# Meeting a patch of acids and grease: a minibinder for a GmrSD N-terminal domain

How does a small protein grip a surface that is greasy in one place and strongly acidic in the next? That is the problem here. The target is the GmrSD restriction endonucleases N-terminal domain-containing protein from Gammaproteobacteria. Its site joins two helical stretches: one offers Tyr28, Cys32 and Val35 beside the acids Glu33 and Glu36, and the other offers Asn123 near Asp124 and Asp135. The binder is a 73-residue minibinder that lays helices 1, 3 and 4 across them.

All structures here are computed, and every gain, loss or tie is a calculated estimate, not a measurement.

Target sequence: MSVNNRIPKPIDLGRTRDFRVEDAVISYRKHCEAVEAGLPLKRTVEAERYACGFPLPSFQRPAVWTTEQKAKFIESIFLGLHIGTYCVHESDWTGVAEAKIVPFSGWLLDGQQRLLTIEDYINDKFKVFDLYFSDLTKAEVRRFMNTPFKRHEVALHDEAKIKDLYNRLSFGGTAHTEDQRAV

Starting binder sequence: MDEYKEVHREISKQGDNLKAAYDAFLKMDKKYGVFSKKERDAVTKQYKKLKKKGYKSASVFSYWFYRKFVKPR

This is the structural model for those sequences.
């Protein structure tokens, strides 16, 4: 094996968007409104599950965060700590007269727990600092919404490559899921 | 009224289960008795609409309930 190929080239993680928590919340709310109205999803493929409006691929592991872990993540948002990034597959359409969504568009590849946690908190599922989201003042809501939460948008056209990236982005995570899940 | 917030919170605790979220609404309606017939009918209509569309998650139903009963005050 030559020296030239013993370390693979970097994976192209595509475009990085300088988004905030608010952008995930808007994505969630727009998704809910489209579903409520019976309108087709314009930006993503269909899926059985979503996190903030991003479809979860069928191979994605179940969410495993406890309420305590979720609350600590929301604390980090209020405290202005780095909350990381999340990764989606870019959304794309055919260039024909009746545009059709391209496969894999919107697939959530990293950040499932964090996005579901944001969704849960804005639905008053738990308290943070002894406050439900609905109890926050307008200033407190703005502070929460303005927290940086960058998004990577990858464009991989091969499901095997997408699965490999998903597994690698999940490398540091340890699942606490029991095999005895009821569905 | 805080009862509407409490109902929303109970609906939201049902996670990814639309049927369980609707059942939670029915339970809380019996508990608090704050919803009129017109309001109960609206909740039932929304549940049936989401169920007919094949949505199994409570998430969309929870946000709709919040917009309808909690946000307006």
């Amino acid at each position: 094996m030559s020296v030239n190929n013993r370390i693979p080239k970097p994976i192209d993680l595509g475009r990085t968007r300088d988004f905030r928590v608010e952008d995930a919340v808007i994505s969630y709310r727009k998704h809910c409104e489209a579903v409520e109205a019976g309108l087709p999803l314009k930006r993503t493929v269909e899926a059985e599950r979503y996190a903030c409006g991003f479809p979860l691929p069928s191979f994605q592991r179940p969410a495993v965060w406890t309420t305590e872990q979720k609350a600590k993540f929301i604390e980090s948002i209020f405290l202005g700590l780095h909350i990381g990034t999340y990764c989606v597959h870019e959304s794309d359409w055919t260039g024909v007269a009746e545009a059709k969504i391209v496969p894999f568009s919107g697939w959530l590849l990293d950040g499932q727990q964090r996005l579901l946690t944001i969704e849960d908190y804005i639905n008053d599922k738990f308290k943070v600092f002894d406050l439900y989201f609905s109890d926050l003042t307008k200033a407190e809501v703005r502070r929460f919404m303005n927290t940086p939460f960058k998004r990577h948008e990858v464009a991989l056209h091969d499901e095997a490559k997408i699965k490999d990236l998903y597994n690698r982005l999940s490398f540091g995570g340890t699942a606490h899921t029991e095999d005895q899940r009821a569905v | 009224m805080d009862e509407y917030k409490e109902v929303h919170r109970e609906i939201s605790k049902q996670g990814d289960n639309l049927k369980a979220a609707y059942d939670a609404f029915l339970k809380m309606d019996k508990k608090y008795g704050v919803f009129s017939k017109k309001e109960r009918d609206a909740v039932t209509k929304q549940y049936k609409k989401l169920k007919k569309k094949g949505y199994k998650s409570a998430s969309v139903f929870s946000y709709w309930f919040y917009r309808k009963f909690v946000k307006p005050r």

## 1. Arg67Lys

Q: Arg67, on the binder's helix 4, forms a salt bridge with the target's Glu36. Does the Arg67Lys variant still hold onto the target as well as before?

A: Yes, and the prediction is better, so Lys67 enters the current lead. Lys67 keeps the salt bridge to Glu36, while the binder's Trp64 loses its hydrogen bond to that same acid. Either positive side chain suits an acidic partner; the contacts don't show why lysine comes out ahead.

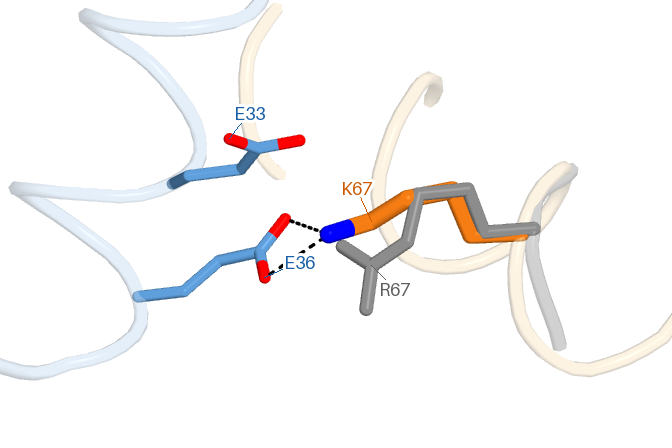
Close-up of Arg67Lys with target residues Glu33 and Glu36; the old side chain is gray, the new one orange and the target's residues blue. Throughout, dashed lines are the polar contacts of just the one model drawn; the discussion ignores those that don't recur across predictions.

## 2. Ser12Asn

Q: Ser12, on helix 1, hydrogen-bonds to the backbone of the target's Asn123 and sits against Asn123 and Lys125. Would Ser12Asn help or hurt the interaction with the target?

A: Hurt, and by a large predicted margin; the current lead stays. The model no longer places the binder with confidence, so there are no new contacts to trust. Asparagine is also polar but larger, and perhaps this spot has little room for the extra size.

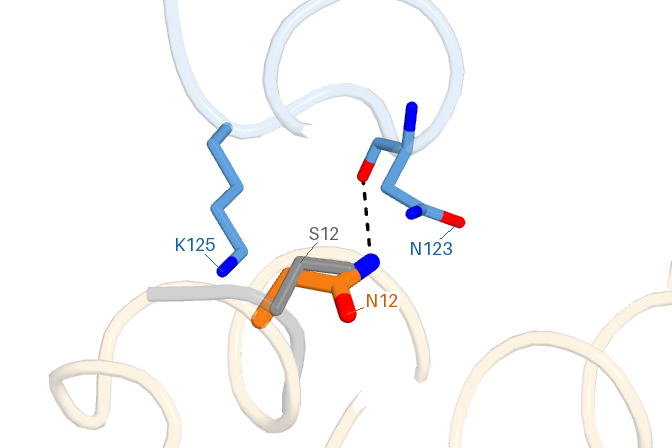
Close-up of Ser12Asn with target residues Asn123 and Lys125.

## 3. His8Gln + Gln46Ala + Lys67Arg

Q: In the current lead, His8 rests against the target's Asn123, Gln46 only grazes Glu36, and Lys67 pairs with Glu36. Before I put His8Gln + Gln46Ala + Lys67Arg on the order sheet, tell me: does it hurt binding to the target?

A: Yes, predicted binding suffers badly, and the trio is dropped. Arg67 keeps the salt bridge, but Gln8 makes only slight contact with Asn123 and Asp124, and Ala46 reaches nothing steadily. Lys5 loses its salt bridge to Asp135, though Ser62 and Tyr63 gain contacts with Asn123 and Glu33. Weaker contact along helix 1 may contribute, but the three mutations can't be separated.

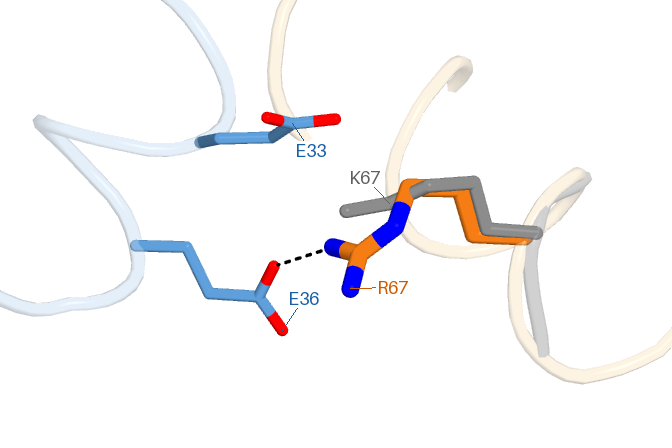
Close-up of Lys67Arg with target residues Glu33 and Glu36.

## 4. Trp64Phe

Q: Trp64, on helix 4, lies against the target's Glu36. Does the Trp64Phe variant still hold onto the target as well as before?

A: Yes, just as well, by prediction; with no gain, the current lead keeps its tryptophan. Phe64 lies against Glu36 too, and the neighboring Tyr63 picks up a hydrogen bond to Glu33. Both side chains are aromatic, so the smaller ring probably fills the same role.

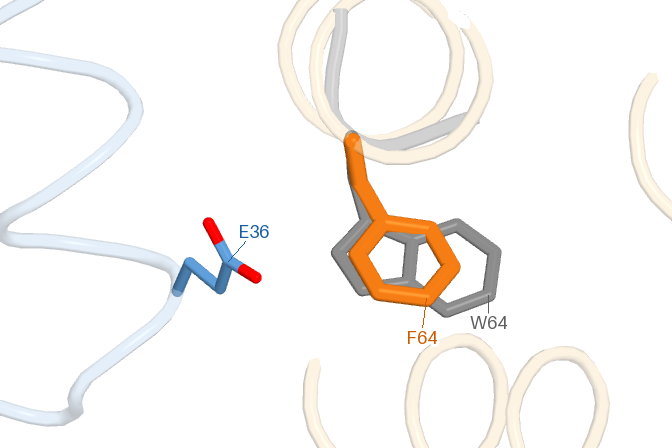
Close-up of Trp64Phe with target residue Glu36.

## 5. Arg9Tyr

Q: Arg9, on helix 1, is the busiest residue at this end: salt bridges to the target's Asp124 and Asp135, a hydrogen bond to Ser134, and contact with Tyr132. Would Arg9Tyr help or hurt the interaction with the target?

A: Hurt, severely, according to the prediction, and Arg9 stays. The variant has no reliably modelled placement. Tyrosine carries no positive charge, so it can't replace the salt bridges to two aspartates, which likely explains much of the loss.

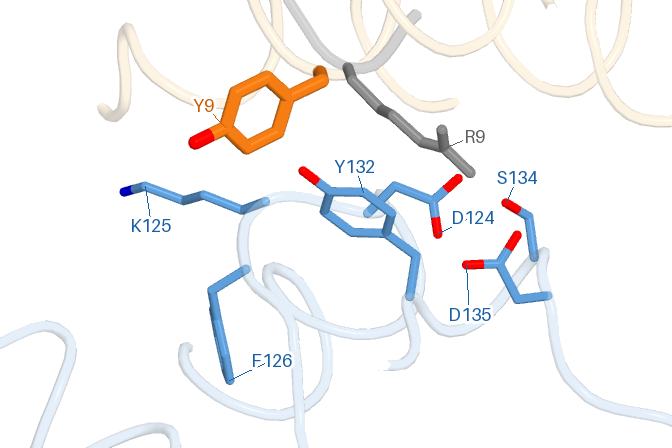
Close-up of Arg9Tyr with target residues Asp124, Lys125, Phe126, Tyr132, Ser134 and Asp135.

## 6. Lys5Phe + Arg9Gln + Lys67Met

Q: Three positive side chains are in play. Lys5 pairs with the target's Asp135 and also meets Ser134; Arg9 binds Asp124, Asp135 and Ser134; Lys67 pairs with Glu36. Before I put Lys5Phe + Arg9Gln + Lys67Met on the order sheet, tell me: does it hurt binding to the target?

A: Yes, the computed loss is large, and the current lead is unchanged. Again the model finds no dependable placement. Removing three positive charges that face acids plausibly costs a great deal, though this trial can't say which matters most.

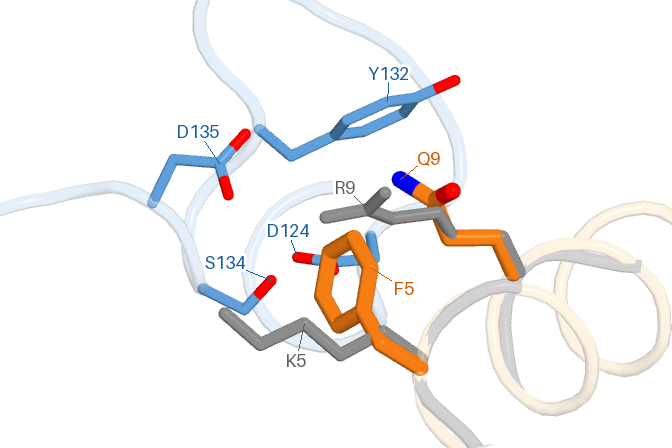
Close-up of Arg9Gln and Lys5Phe, laid onto the earlier design's pose, with target residues Asp124, Tyr132, Ser134 and Asp135.

## 7. Ser12Tyr + Tyr63His + Lys67Tyr

Q: Ser12 meets the target's Asn123 and Lys125, Tyr63 nestles among Tyr28, Arg29 and Cys32, and Lys67 pairs with Glu36. Does the Ser12Tyr + Tyr63His + Lys67Tyr variant still hold onto the target as well as before?

A: No, it is expected to hold on far less well, and it goes no further. Its placement is too uncertain to read contacts from. The group adds bulk at 12 and removes a charge at 67; either could matter, and so could the change at 63.

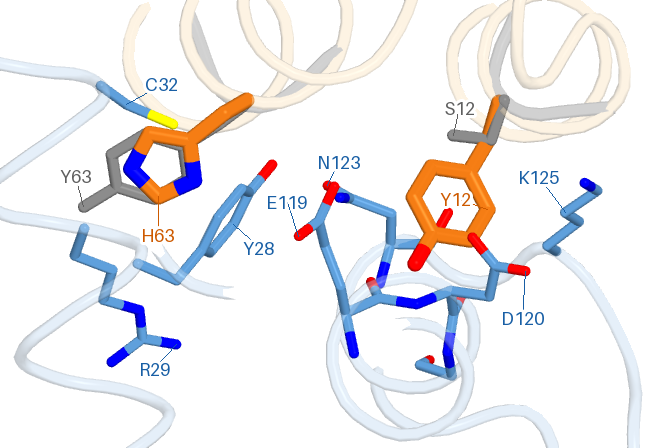
Close-up of Tyr63His and Ser12Tyr, laid onto the earlier design's pose, with target residues Tyr28, Arg29, Cys32, Glu119, Asp120, Tyr121, Asn123 and Lys125.

## 8. Gln46Glu

Q: Gln46, on helix 3, makes only light contact with the target's Glu36. Would Gln46Glu help or hurt the interaction with the target?

A: Hurt: predicted binding is worse, and glutamine stays. The binder's new Glu46 sits close to the target's Glu36, and two negative charges side by side probably repel.

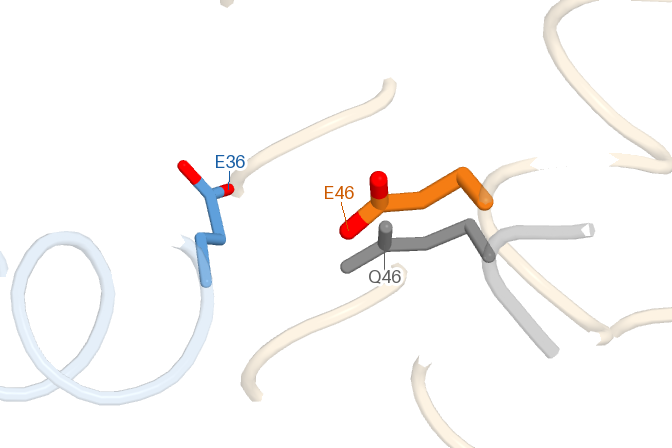
Close-up of Gln46Glu with target residue Glu36.

## 9. His8Asn

Q: His8 rests against the target's Asn123. Before I put His8Asn on the order sheet, tell me: does it hurt binding to the target?

A: Yes, the prediction is worse, so His8 remains. Asn8 gains a hydrogen bond to the backbone of Asn123, but the whole pose shifts. Lys53, Tyr55 and Lys56 find new contacts with Val35, Tyr50 and Glu48, while Lys5 loses its salt bridge to Asp135 and Arg9 loses Asp124. The new polar contacts probably don't repay those lost charge pairs.

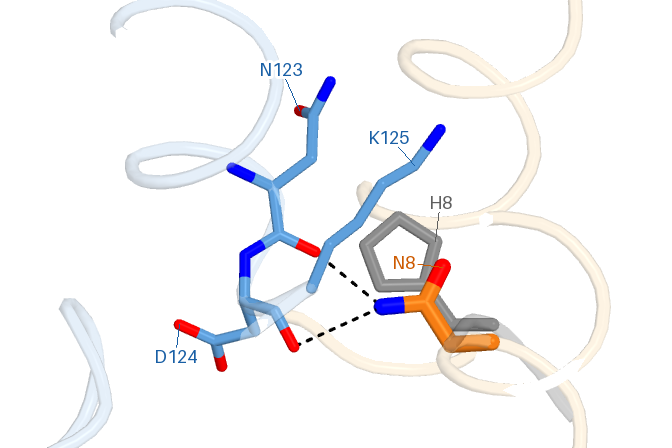
Close-up of His8Asn, the old binder laid onto the new pose, with target residues Asn123, Asp124 and Lys125.

## 10. Leu50Ala

Q: Leu50, on helix 3, just brushes the target's Val35. Does the Leu50Ala variant still hold onto the target as well as before?

A: No, predicted binding falls sharply, and Leu50 stays. Ala50 has no steady contact with the target. Less greasy surface beside Val35 fits the direction, but so slight a contact doesn't explain so large a drop.

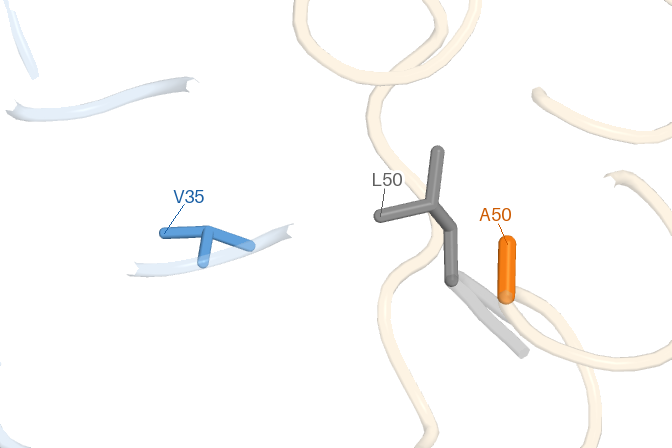
Close-up of Leu50Ala with target residue Val35.

## 11. Ser12Ala + Gln46Glu + Lys67Arg

Q: Ser12 hydrogen-bonds to the backbone of the target's Asn123, Gln46 grazes Glu36, and Lys67 pairs with Glu36. Would Ser12Ala + Gln46Glu + Lys67Arg help or hurt the interaction with the target?

A: Hurt, with a large predicted loss and no trustworthy pose; the current lead stands. Alanine can't make serine's side-chain hydrogen bond, and Gln46Glu already looks unfavorable alone. How the loss divides among the three is unknown.

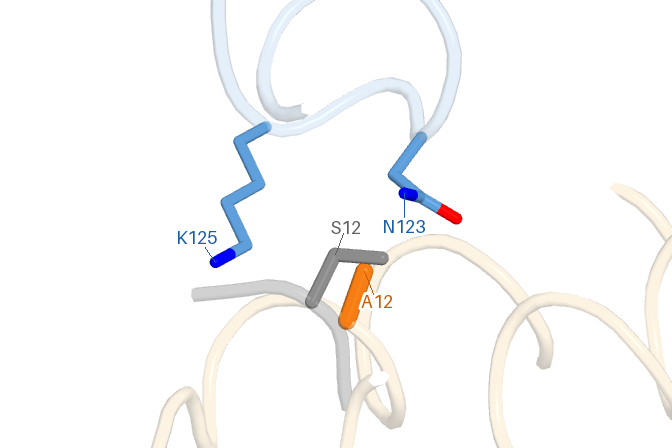
Close-up of Ser12Ala with target residues Asn123 and Lys125.

## 12. Lys53Arg

Q: Lys53, on helix 3, has only a faint contact with the target's Gly38. Before I put Lys53Arg on the order sheet, tell me: does it hurt binding to the target?

A: No, it is predicted to help, and Arg53 joins the current lead. Arg53 hydrogen-bonds to the backbone of Val35 and Leu39, lies against Val35 and forms a salt bridge with the target's Glu46. Nearby, Tyr55 gains contacts with His31 and Tyr50. Arginine's larger charged group likely finds more partners here.

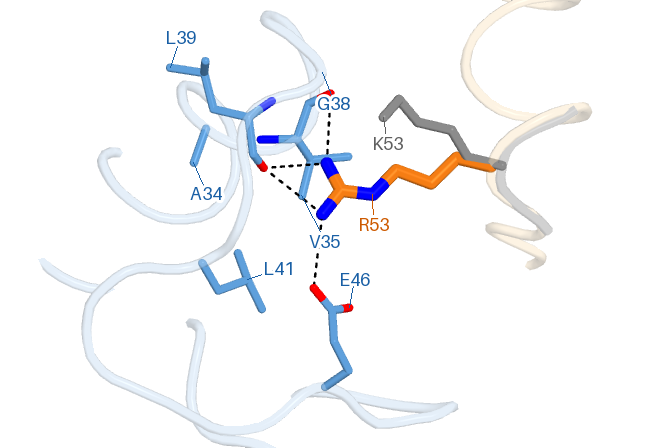
Close-up of Lys53Arg with target residues Ala34, Val35, Gly38, Leu39, Leu41 and Glu46.

## 13. Ser12Asn + Asp29Ser + Phe61Leu

Q: Ser12 meets the target's Asn123 and Lys125, while Asp29 and Phe61 have no steady contact with the target. Does the Ser12Asn + Asp29Ser + Phe61Leu variant still hold onto the target as well as before?

A: No, it is predicted to do far worse, and none of the three is kept. Asn12 reproduces serine's contacts, yet Tyr55 leaves Val35 and Ser59 loses its hydrogen bond to Tyr28. New contacts by Asp16, Tyr55 and Lys56 don't rescue it. Ser12Asn also fails alone in an earlier lead, but the contacts don't settle the cause here.

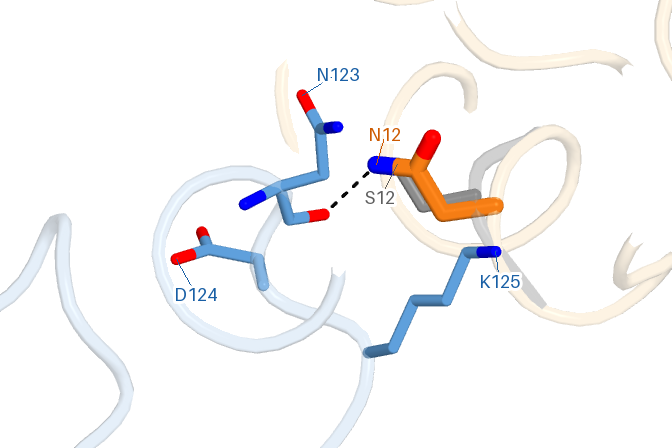
Close-up of Ser12Asn with target residues Asn123, Asp124 and Lys125.

## 14. His8Phe + Tyr55Val + Val60Ala

Q: His8 rests against the target's Asn123, Tyr55 touches His31, Val35 and Tyr50, and Val60 covers Cys32 and Val35. Would His8Phe + Tyr55Val + Val60Ala help or hurt the interaction with the target?

A: Help, by prediction, and all three enter the current lead. Phe8 meets both Asn123 and Asp124, Val55 keeps Val35, and Ala60 still covers Cys32 and Val35. Gln46 and Arg53 now hydrogen-bond to Glu36, although Arg53 gives up its salt bridge to the target's Glu46. Small nonpolar side chains seem sufficient beside Cys32 and Val35, but the gain belongs to the group.

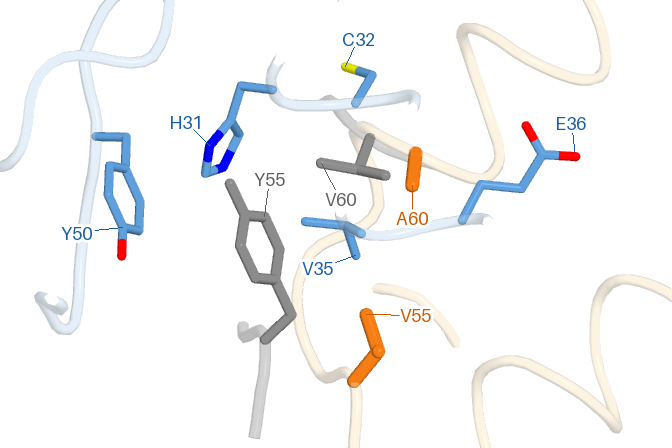
Close-up of Val60Ala and Tyr55Val with target residues His31, Cys32, Val35, Glu36 and Tyr50.

## 15. Val7Thr + Phe8Arg + Arg53Lys

Q: Val7 has no steady contact with the target, Phe8 lies against Asn123 and Asp124, and Arg53 hydrogen-bonds to the backbone of Glu36 beside Gly38. Before I put Val7Thr + Phe8Arg + Arg53Lys on the order sheet, tell me: does it hurt binding to the target?

A: Yes, a large loss is predicted, and the current lead is untouched. Arg8 bonds to Asn123, and Lys53 reaches the backbone of Ala37, but Gln46 loses Glu36 and Lys67 loses Glu33. Those lost polar contacts may contribute; no one mutation can be blamed.

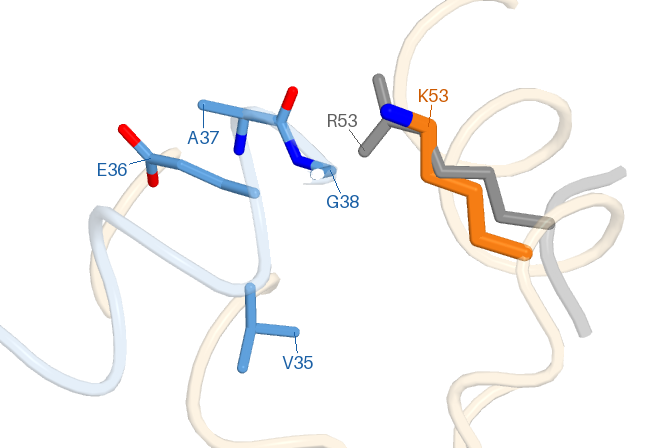
Close-up of Arg53Lys with target residues Val35, Glu36, Ala37 and Gly38.

## 16. Leu50Arg + Arg53Ser + Trp64Ala

Q: Leu50 grazes the target's Val35 and Glu36, Arg53 bonds to the backbone of Glu36, and Trp64 lightly touches Glu36. Does the Leu50Arg + Arg53Ser + Trp64Ala variant still hold onto the target as well as before?

A: No, the computed result is far worse, so all three are left out. Arg50 gains a salt bridge to Glu36, but Ser53 and Ala64 reach nothing, and contacts to Tyr28 and Cys32 disappear. One new charge pair probably can't offset the combined losses.

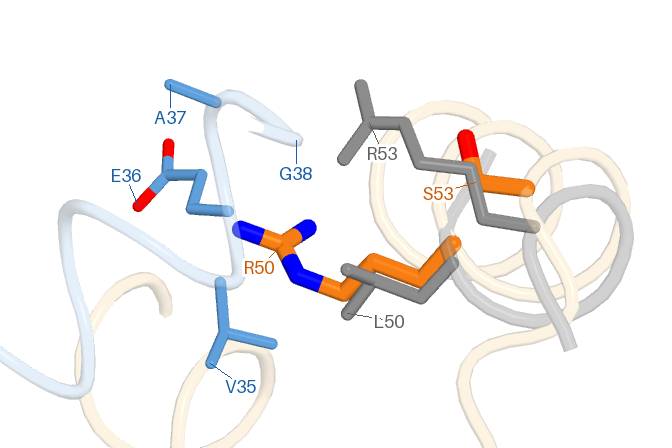
Close-up of Arg53Ser and Leu50Arg with target residues Val35, Glu36, Ala37 and Gly38.

## 17. Arg53Ser + Ser59Leu + Tyr66Gln

Q: Arg53 bonds to the backbone of the target's Glu36, Ser59 touches Tyr28, and Tyr66 skims Arg29 and Phe133. Would Arg53Ser + Ser59Leu + Tyr66Gln help or hurt the interaction with the target?

A: Hurt: the prediction is worse, and the current lead holds. Leu59 spreads over Tyr28, Cys32 and Glu119, and Gln66 bonds to the backbone of Ile122. Yet Ser53 touches nothing, and Gln46 and Lys67 lose their bonds to Glu36 and Glu33. Added greasy contact seemingly doesn't make up for the lost polar ones.

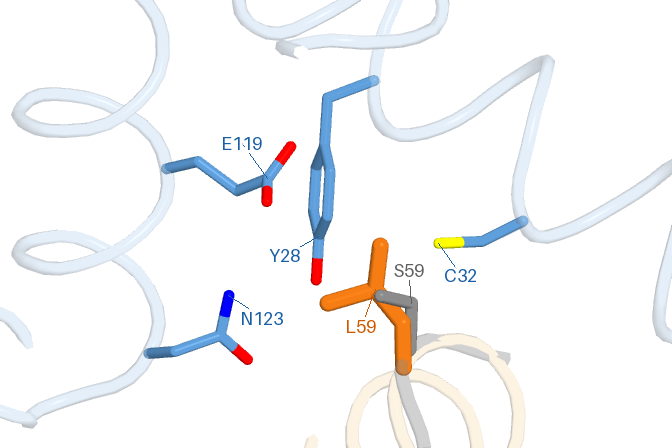
Close-up of Ser59Leu with target residues Tyr28, Cys32, Glu119 and Asn123.

## 18. Trp64Phe

Q: In this newer lead, Trp64 only skims the target's Glu36. Before I put Trp64Phe on the order sheet, tell me: does it hurt binding to the target?

A: No, it is essentially neutral by prediction, and the tryptophan stays. Phe64 skims Glu36 as well. Leu50 settles against Val35, while Gln46 loses Glu36 and Lys67 loses Glu33. With so light a contact, the choice of aromatic ring probably matters little.

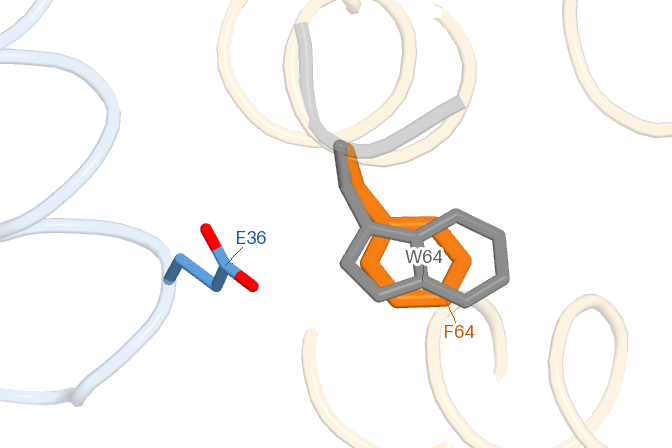
Close-up of Trp64Phe with target residue Glu36.

## The final design

Q: Which design is best overall?

A: The lead from trial 14, carrying Arg67Lys, Lys53Arg, His8Phe, Tyr55Val and Val60Ala. It is predicted to bind far better than the starting design.

Final binder sequence: MDEYKEVFREISKQGDNLKAAYDAFLKMDKKYGVFSKKERDAVTKQYKKLKKRGVKSASAFSYWFYKKFVKPR

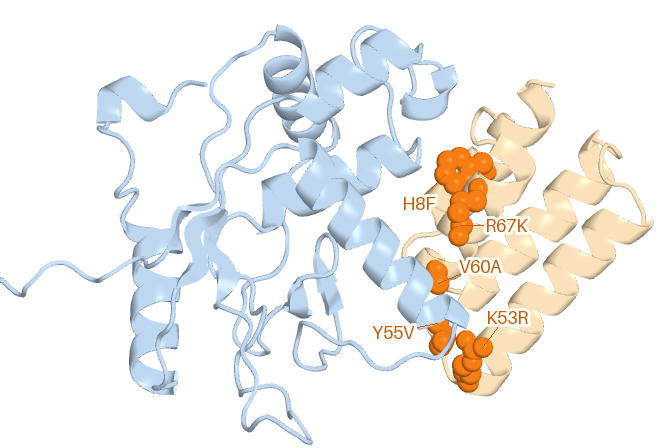
The whole final complex, with the target in pale blue, the binder in pale orange and the side chains that differ from the start as orange spheres.

## What this target wants from a binder

Q: Which positions carry the interface, and what does each need?

A: The predictions favor positive charge facing the acids. Arg9 answers Asp124 and Asp135, and replacing it alone is very costly. Lys5 and Lys67 play similar parts, though their neutral replacements are tested only in groups; at 67, lysine is favored over arginine. At 53, arginine is favored over lysine, and serine appears only in losing groups.

Position 12 favors the small, polar serine: asparagine fails alone, and every group that changes this residue fails too. Position 46 favors a neutral glutamine over glutamate, and position 50 favors leucine over alanine. Beside Cys32 and Val35, Val55 and Ala60 work, and Phe8 suits Asn123 and Asp124, but these three are only known to succeed together. Position 64 accepts tryptophan or phenylalanine.

Q: And what should be avoided?

A: The predictions warn against negative charge near Glu36, loss of the positive charge at position 9, and changes to Ser12. They also caution against trusting a single new contact: several losing variants gain one while losing others elsewhere.